# Mutating an antibody Fv against a RovC-like DNA binding domain

A largely helical site that mixes nonpolar side chains with acidic and basic ones poses a double problem: a binder must cover the greasy surface without stranding charges away from water. Here the site belonged to a T6SS transcription factor RovC-like DNA binding domain-containing protein from Alphaproteobacteria.

Target sequence: MGQKTSSFLDEPPISQSLTSYDREHMALYLRLLDSARDGAAWQEAVQVIFGLDPSHDPQRCRHVHDTHLARARWMTEQGYRELTRPPH

Starting Fv: VH: EVQLVESGAEVKKPGSSVKVSCKASGDTFSNFAISWVRQAPGQGLEWMGGIIPVFDAANYAQKFQGRVTITADESTSTAYMELSSLRSEDTAVYYCARTLFEIGGGRLVFLPMDVWGQGTTVTVSS VL: QSALTQPASVSGSLGQSVTISCTGSSSDVRGNSYVSWYQQHPGKAPNLMIYDDERPSGVSNRFSGSKSGNTASLTISGLQAEDEADYYCSSVVGLLRYVFGGGTKLTVL

Structure prediction before any mutation:
Amino acid sequence: MGQKTSSFLDEPPISQSLTSYDREHMALYLRLLDSARDGAAWQEAVQVIFGLDPSHDPQRCRHVHDTHLARARWMTEQGYRELTRPPH
Amino acid sequence: EVQLVESGAEVKKPGSSVKVSCKASGDTFSNFAISWVRQAPGQGLEWMGGIIPVFDAANYAQKFQGRVTITADESTSTAYMELSSLRSEDTAVYYCARTLFEIGGGRLVFLPMDVWGQGTTVTVSS
Amino acid sequence: QSALTQPASVSGSLGQSVTISCTGSSSDVRGNSYVSWYQQHPGKAPNLMIYDDERPSGVSNRFSGSKSGNTASLTISGLQAEDEADYYCSSVVGLLRYVFGGGTKLTVL
Repeated sequence: MGQKTSSFLDEPPISQSLTSYDREHMALYLRLLDSARDGAAWQEAVQVIFGLDPSHDPQRCRHVHDTHLARARWMTEQGYRELTRPPH
Repeated sequence: EVQLVESGAEVKKPGSSVKVSCKASGDTFSNFAISWVRQAPGQGLEWMGGIIPVFDAANYAQKFQGRVTITADESTSTAYMELSSLRSEDTAVYYCARTLFEIGGGRLVFLPMDVWGQGTTVTVSS
Repeated sequence: QSALTQPASVSGSLGQSVTISCTGSSSDVRGNSYVSWYQQHPGKAPNLMIYDDERPSGVSNRFSGSKSGNTASLTISGLQAEDEADYYCSSVVGLLRYVFGGGTKLTVL
């Protein structure tokens, strides 16, 4: 079982390559993508996935949510290429 | 093509844990996910969870959250499912199954279970 | 969480056609989600027969899938004795998340 509350930064480090932070938080990225696909509210997602209370400092909570979701989407656009093997 | 071979039958006491292995042979382990599905005697199929080895990312059905742990070892092309705090109702055949996924262009899509292991019978008795 | 509803059993005569339905409930249905169908003979692992409306290589063209609204259907034409089995529908309800229907026992008369 992946834990919902691992150590996290307010925003993922930005890079053109996958970072160690990305590799440590890949399960979190997948949960965010799943939540967005389902149309869940960002408040529910940030509470369930990060363990944050969106009524306490909602600007920070929204920032954490949005930056990690953006990074997760970048992973499906580009970053995945560093993890998957070439097709046969 | 790809074959999935599971570990042998297990007999366990209530309260213990079981760890079933699923070894992939044939083609590339890193390009697909592994799901675990169980079937109690006379009952239907029940998805328990799965793992994407290349992402080291697992997902679980709510019913099993907290009791199941799914892992993978890419170097041996083997996935594992560990179920803890066993009860008699956990008596079942446990299948592993391959699910392909498509990724790229901003999307990640999962396909059905197209290759299945032979099943591992786990019996929980007092 | 999610549930897919199938009839408990269906029957048909040799050479005829039979249709098995799979309906999603409002609590777990995304409408036209991809539905897959698995065949399971006693003592054997399930076997993928249909993904949405496509057949995997090696599956007889007697098997076809379709959907309308929140209901997917598996149609088996030209029933043969070996079609007697349990049939399960399944859908993807999230990223690497699946649900199965309760299963339908097909009896060939």

All structures and binding changes came from a computational model's assessment of each variant, and none was measured. Numbering ran sequentially along each chain, not by an antibody scheme. Each variant was made from the parent, the best design at that point.

## Variant 1: heavy-chain D27V/L108Y

Next to the parent, the heavy-chain D27V/L108Y variant was predicted to bind far worse. D27 had made no stable contact, and L108 had only grazed target L30 and T76. The variant could not be placed reliably. Tyrosine may have been too bulky, but neither mutation was tested alone.

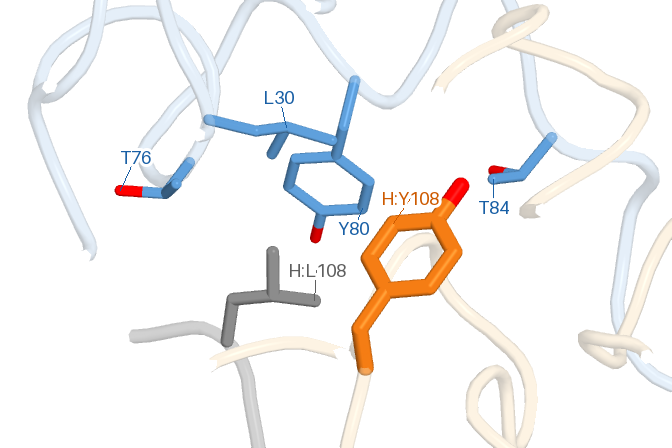
Heavy-chain L108Y is overlaid on the parent's pose, with the old side chain gray, the new one orange and target L30, T76, Y80 and T84 blue. These views use one predicted model apiece and draw its polar contacts as dashes; the text follows the consensus of the predictions, so the two can differ.

## Variant 2: light-chain R30G

As far as predicted binding went, light-chain R30G was detrimental. This CDR-L1 arginine had no lasting target contact, and the variant's pose was uncertain, so the contacts did not explain the loss.

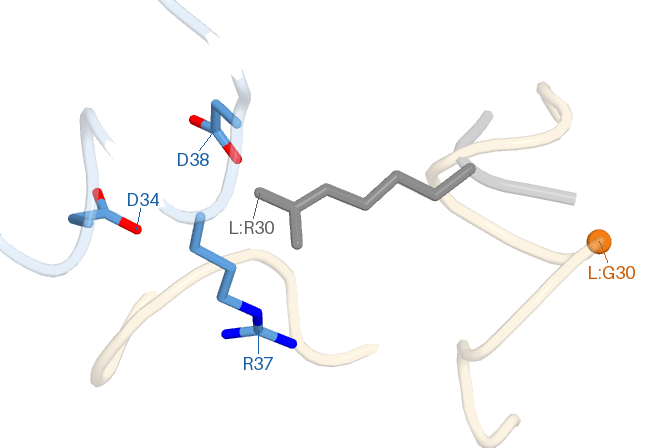
Light-chain R30G is overlaid on the parent's pose, with target D34, R37 and D38.

## Variant 3: heavy-chain A57R

After heavy-chain A57R, the Fv was expected to bind far more loosely. The CDR-H2 alanine had rested against target A27, and with arginine no convincing pose emerged. A long, charged side chain probably suited this mostly nonpolar patch poorly.

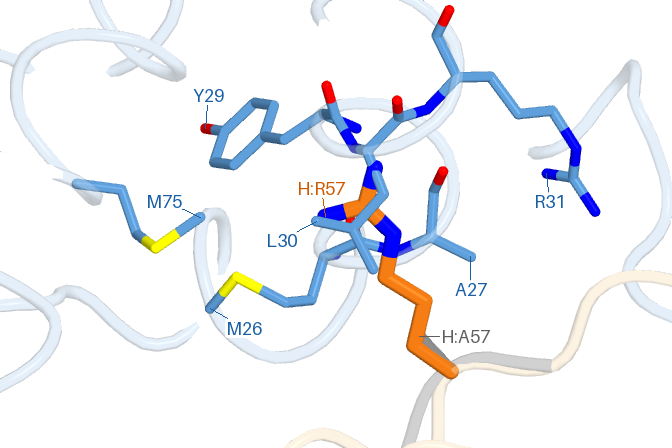
Heavy-chain A57R is overlaid on the parent's pose, with target residues including M26, A27, L30 and R31.

## Variant 4: heavy-chain G104Y/G106S, light-chain L95N

Heavy-chain G104Y/G106S with light-chain L95N, set against the parent, came out worse in the prediction. Heavy-chain Y104 found no steady partner, while S106 met target R73 and E77 but lost glycine's backbone-to-backbone hydrogen bond with target T76. Light-chain N95 added hydrogen bonds to target L30 and D34, which may not have repaid the cost of burying polar groups.

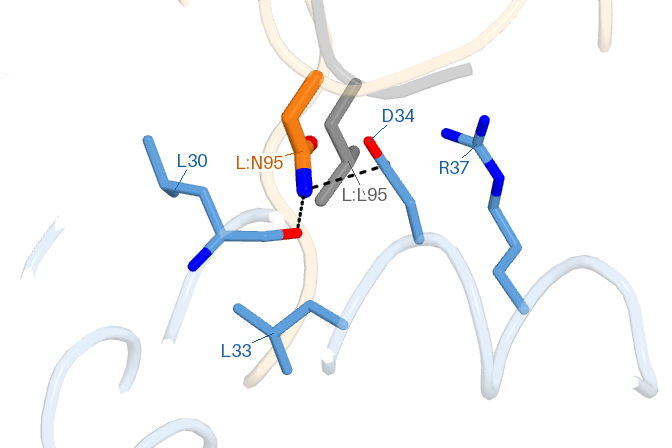
Light-chain L95N is shown with target L30, L33, D34 and R37.

## Variant 5: heavy-chain V109D, light-chain G94K/L95I

Compared with the parent, heavy-chain V109D with light-chain G94K/L95I was predicted to bind better. In CDR-L3, where glycine had hardly reached the target, K94 lay against target D34 and formed a salt bridge with D38. Light-chain I95 kept the backbone hydrogen bond to target D34 and traded target L33 for L30. Heavy-chain position 109 made no steady contact either way. The salt bridge plausibly helped, though it was not isolated, and all three mutations were carried forward.

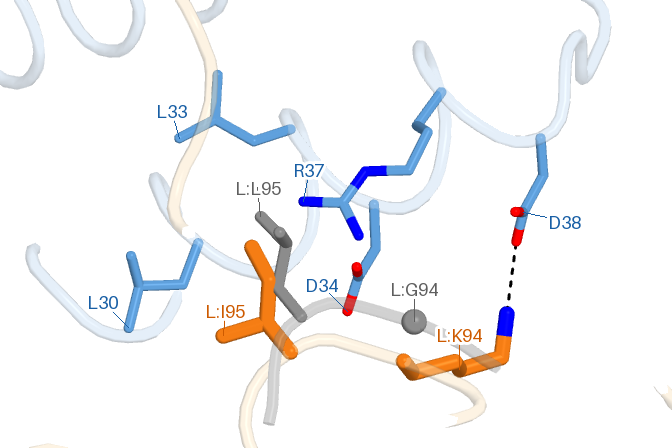
Light-chain G94K/L95I is shown with target L30, L33, D34, R37 and D38.

## Variant 6: heavy-chain G106S, light-chain R30K

For modelled binding, heavy-chain G106S with light-chain R30K was severely detrimental. Serine gained a hydrogen bond to target E77 but lost the backbone bond to T76. In the new parent, light-chain R30 had formed a salt bridge with target D38, which lysine did not keep. Either loss could have mattered.

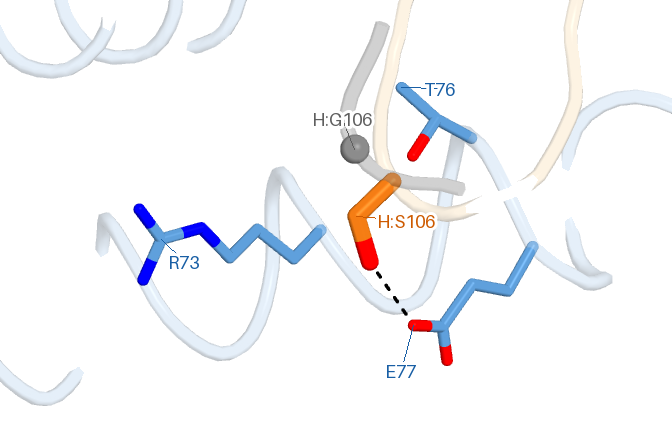
Heavy-chain G106S is shown with target R73, T76 and E77.

## Variant 7: heavy-chain R107L

After heavy-chain R107L, the Fv was expected to bind about as before. Both residues only brushed target T76, suggesting that this CDR-H3 side chain contributed little. The parent kept its arginine.

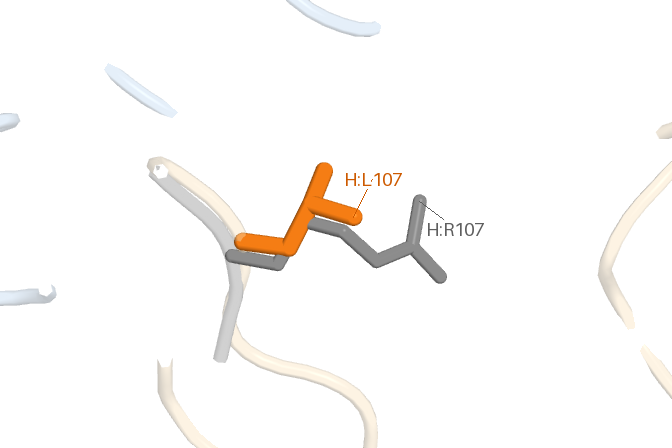
Heavy-chain R107L is shown, with no target residue near enough to draw.

## Variant 8: light-chain R30G

Light-chain R30G, retried against the current parent, gave worse predicted binding. Glycine lost the salt bridge to target D38, along with an unfavorable approach to target R37. Since R30G had also hurt before that bridge existed, arginine may have had another role, such as supporting the loop.

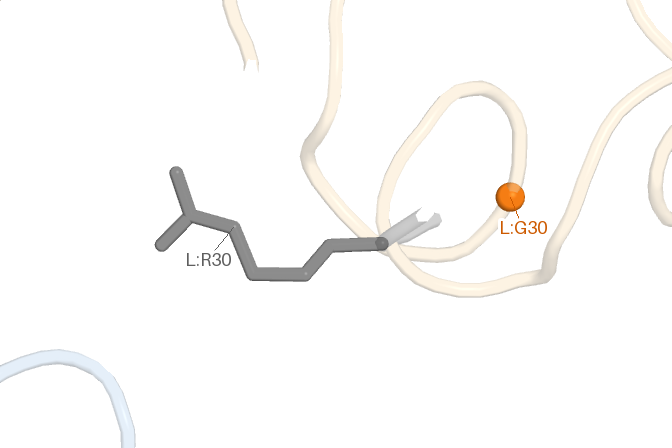
Light-chain R30G is shown with the parent overlaid on the new pose and no target residue in range.

## Variant 9: heavy-chain V54I

Next to the parent, the heavy-chain V54I variant bound better in the model. Valine had only skimmed target L83, whereas isoleucine packed against it, and neighboring heavy-chain F55 gained contact with target Y80. The extra carbon probably filled a small nonpolar gap. This variant became the parent.

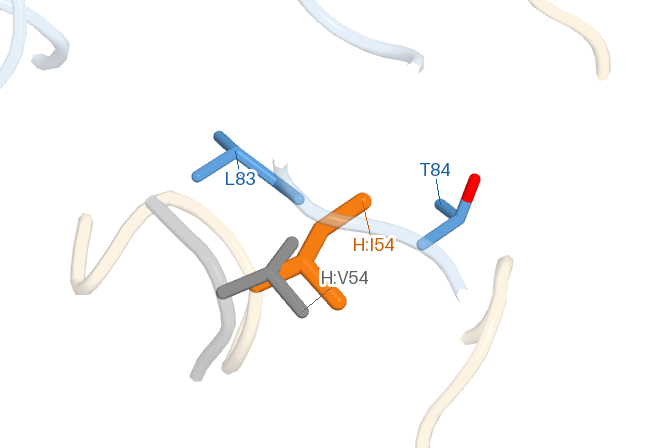
Heavy-chain V54I is shown with target L83 and T84.

## Variant 10: heavy-chain L100T

As far as predicted binding went, heavy-chain L100T was neutral. Neither residue engaged the target consistently from this CDR-H3 position, and the mutation was not kept.

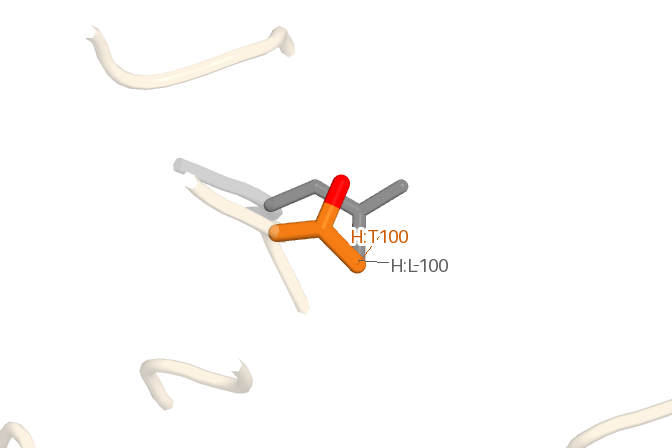
Heavy-chain L100T is shown, with no target residue near enough to draw.

## Variant 11: heavy-chain I52R/F55T/A57W

After heavy-chain I52R/F55T/A57W, binding was expected to be far looser. I52 had grazed target L30, A57 had met target A27, and F55 had nestled among target M26, L30, M75, Y80 and L83. No reliable pose remained. Removing the ring while adding charge and bulk nearby probably spoiled this hydrophobic fit.

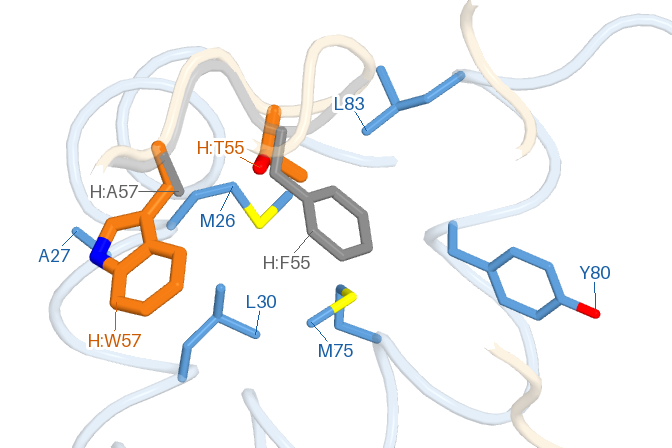
Heavy-chain F55T/A57W is overlaid on the parent's pose, with target M26, A27, L30, M75, Y80 and L83.

## Variant 12: heavy-chain I103H/L108W, light-chain I95K

Heavy-chain I103H/L108W with light-chain I95K, set against the parent, was computed to be far worse. Heavy-chain I103 had covered target T76 and Y80, while heavy-chain L108 and light-chain I95 had both leaned on target L30. The model could not settle on a pose. Polarity, bulk or charge in place of these aliphatic side chains could each have been responsible.

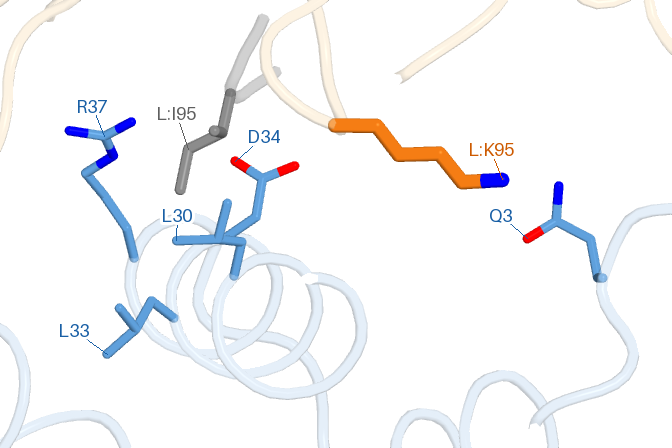
Light-chain I95K is overlaid on the parent's pose, with target Q3, L30, L33, D34 and R37.

## Variant 13: heavy-chain G106N

Compared with the parent, the heavy-chain G106N variant was predicted to bind far worse. Asparagine kept the backbone hydrogen bond to target T76, touched R73 and hydrogen-bonded to E77, so the contacts did not explain the drop. Both serine-bearing variants had also fared poorly, suggesting that CDR-H3 needed glycine's small size or backbone freedom here.

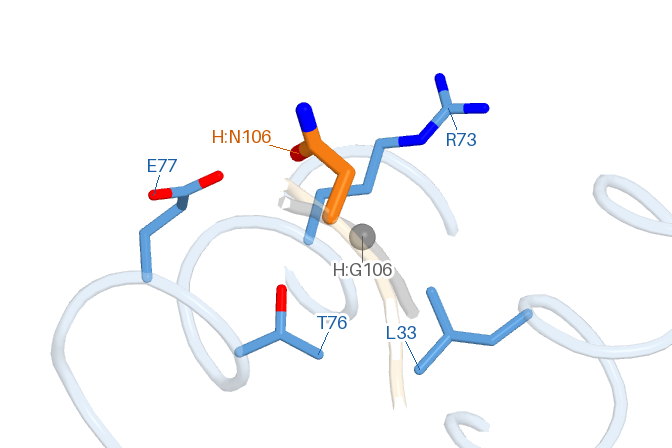
Heavy-chain G106N is shown with target L33, R73, T76 and E77.

## Variant 14: heavy-chain A58T/R107G, light-chain K94G

For modelled binding, heavy-chain A58T/R107G with light-chain K94G was strongly detrimental. Removing the lysine erased its salt bridge with target D38. On the heavy chain, position 58 remained without steady contact, G107 took over G106's bond to target T76, and L108 left target L30. The lost charge pair and a shifted CDR-H3 were both plausible causes.

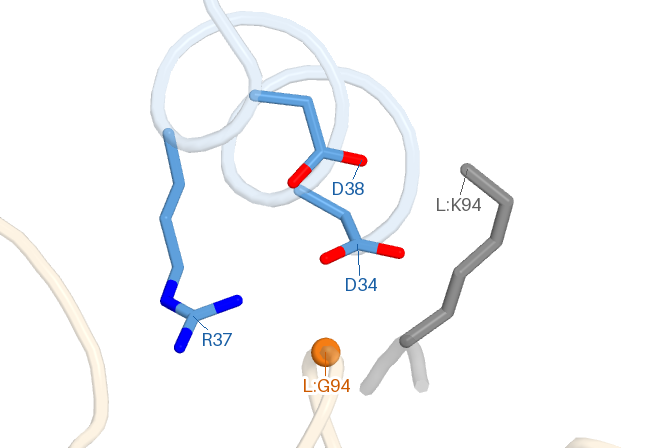
Light-chain K94G is shown with target D34, R37 and D38.

## Variant 15: heavy-chain S30E/A57V

After heavy-chain S30E/A57V, the Fv was expected to bind more tightly. Alanine had packed only against target A27, but valine also reached M1, M26 and L30. In CDR-H1, serine had brushed target T84 and R85, and glutamate held no steady contact. Broader nonpolar packing could explain the gain, although the mutations were not separated. Both were carried forward.

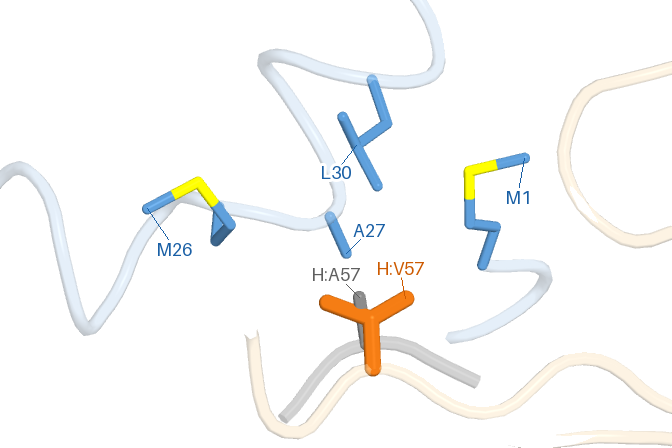
Heavy-chain A57V is shown with target M1, M26, A27 and L30.

## Variant 16: heavy-chain A58G/I103V, light-chain K94D

Heavy-chain A58G/I103V with light-chain K94D came out far worse than the parent in the prediction. Heavy-chain G58 lost a faint touch on target M1, and heavy-chain V103 still covered target T76 and Y80. Light-chain D94 gave up the salt bridge and sat near the like charge of target D34, to which light-chain I95 lost its backbone bond. Repulsion probably contributed.

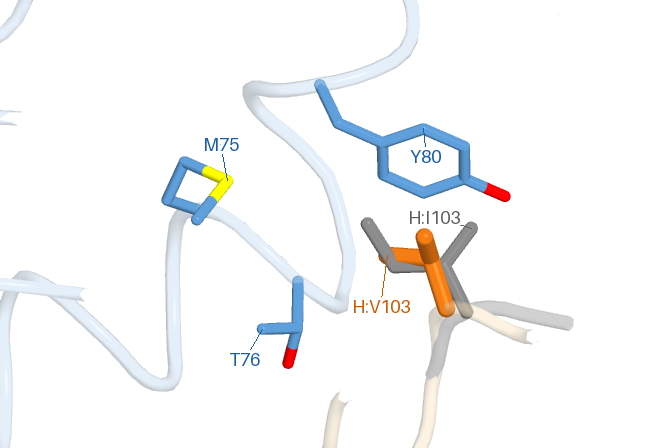
Heavy-chain I103V is shown with target M75, T76 and Y80.

## Variant 17: heavy-chain I54Y

Next to the parent, the heavy-chain I54Y variant was predicted to bind far worse. In this parent, isoleucine only lightly touched target L83 and T84. Tyrosine packed against target L83, but heavy-chain F55 lost target Y80, suggesting that the large ring disturbed its neighbor.

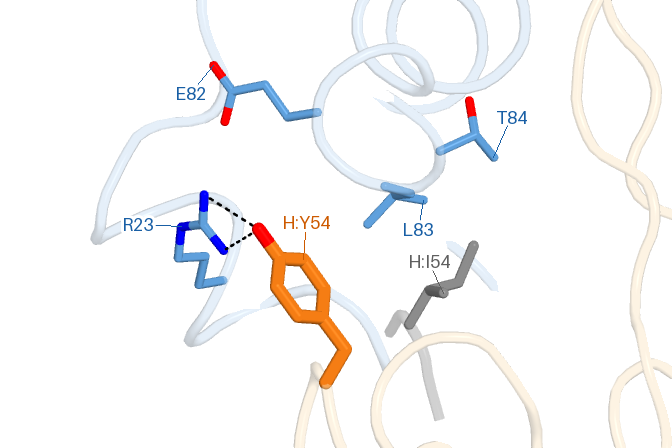
Heavy-chain I54Y is shown with target R23, E82, L83 and T84.

## Variant 18: heavy-chain F55W

As far as computed binding went, heavy-chain F55W was highly detrimental. Tryptophan retained target M26, L30, M75 and L83 but lost Y80. The wider indole probably fitted less well, and new CDR-H3 backbone bonds to target T76 did not compensate.

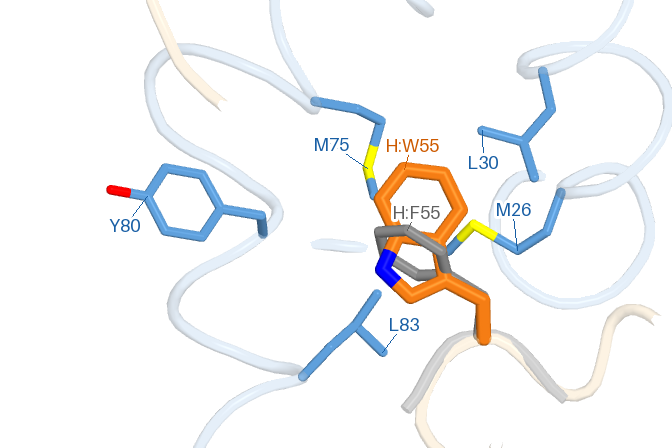
Heavy-chain F55W is shown with target M26, L30, M75, Y80 and L83.

## The best design: heavy-chain S30E/V54I/A57V/V109D, light-chain G94K/L95I

Variant 15 was the best overall. It had a confidently modelled interface and was predicted to bind far better than the starting Fv.

Final Fv: VH: EVQLVESGAEVKKPGSSVKVSCKASGDTFENFAISWVRQAPGQGLEWMGGIIPIFDVANYAQKFQGRVTITADESTSTAYMELSSLRSEDTAVYYCARTLFEIGGGRLDFLPMDVWGQGTTVTVSS VL: QSALTQPASVSGSLGQSVTISCTGSSSDVRGNSYVSWYQQHPGKAPNLMIYDDERPSGVSNRFSGSKSGNTASLTISGLQAEDEADYYCSSVVKILRYVFGGGTKLTVL

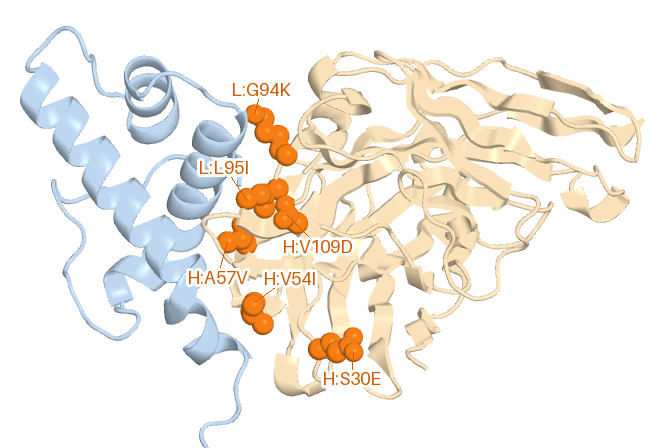
The final complex is shown with the target pale blue, the Fv pale orange and the mutated side chains as orange spheres.

## What the target wanted from a binder

The predictions favored closely sized hydrophobic side chains on the target's nonpolar face. Heavy-chain F55 sat centrally among target M26, L30, M75, Y80 and L83, flanked by heavy-chain I54 and V57. Heavy-chain I103 covered target T76 and Y80, while heavy-chain L108 and light-chain I95 converged on target L30.

At the polar edges, the predictions favored lysine at light-chain 94, facing target D34 and D38, and retaining light-chain R30. Backbone hydrogen bonds tied light-chain V93 and I95 to target R37 and D34, and heavy-chain G106 to target T76.

On the heavy chain, they disfavored tyrosine at 54, tryptophan at 55, arginine at 57 and the tested replacements for glycine at 106. With less certainty, because the mutations came in groups, they also argued against aromatics at heavy-chain 108, an acid at light-chain 94 and polar or charged side chains at light-chain 95.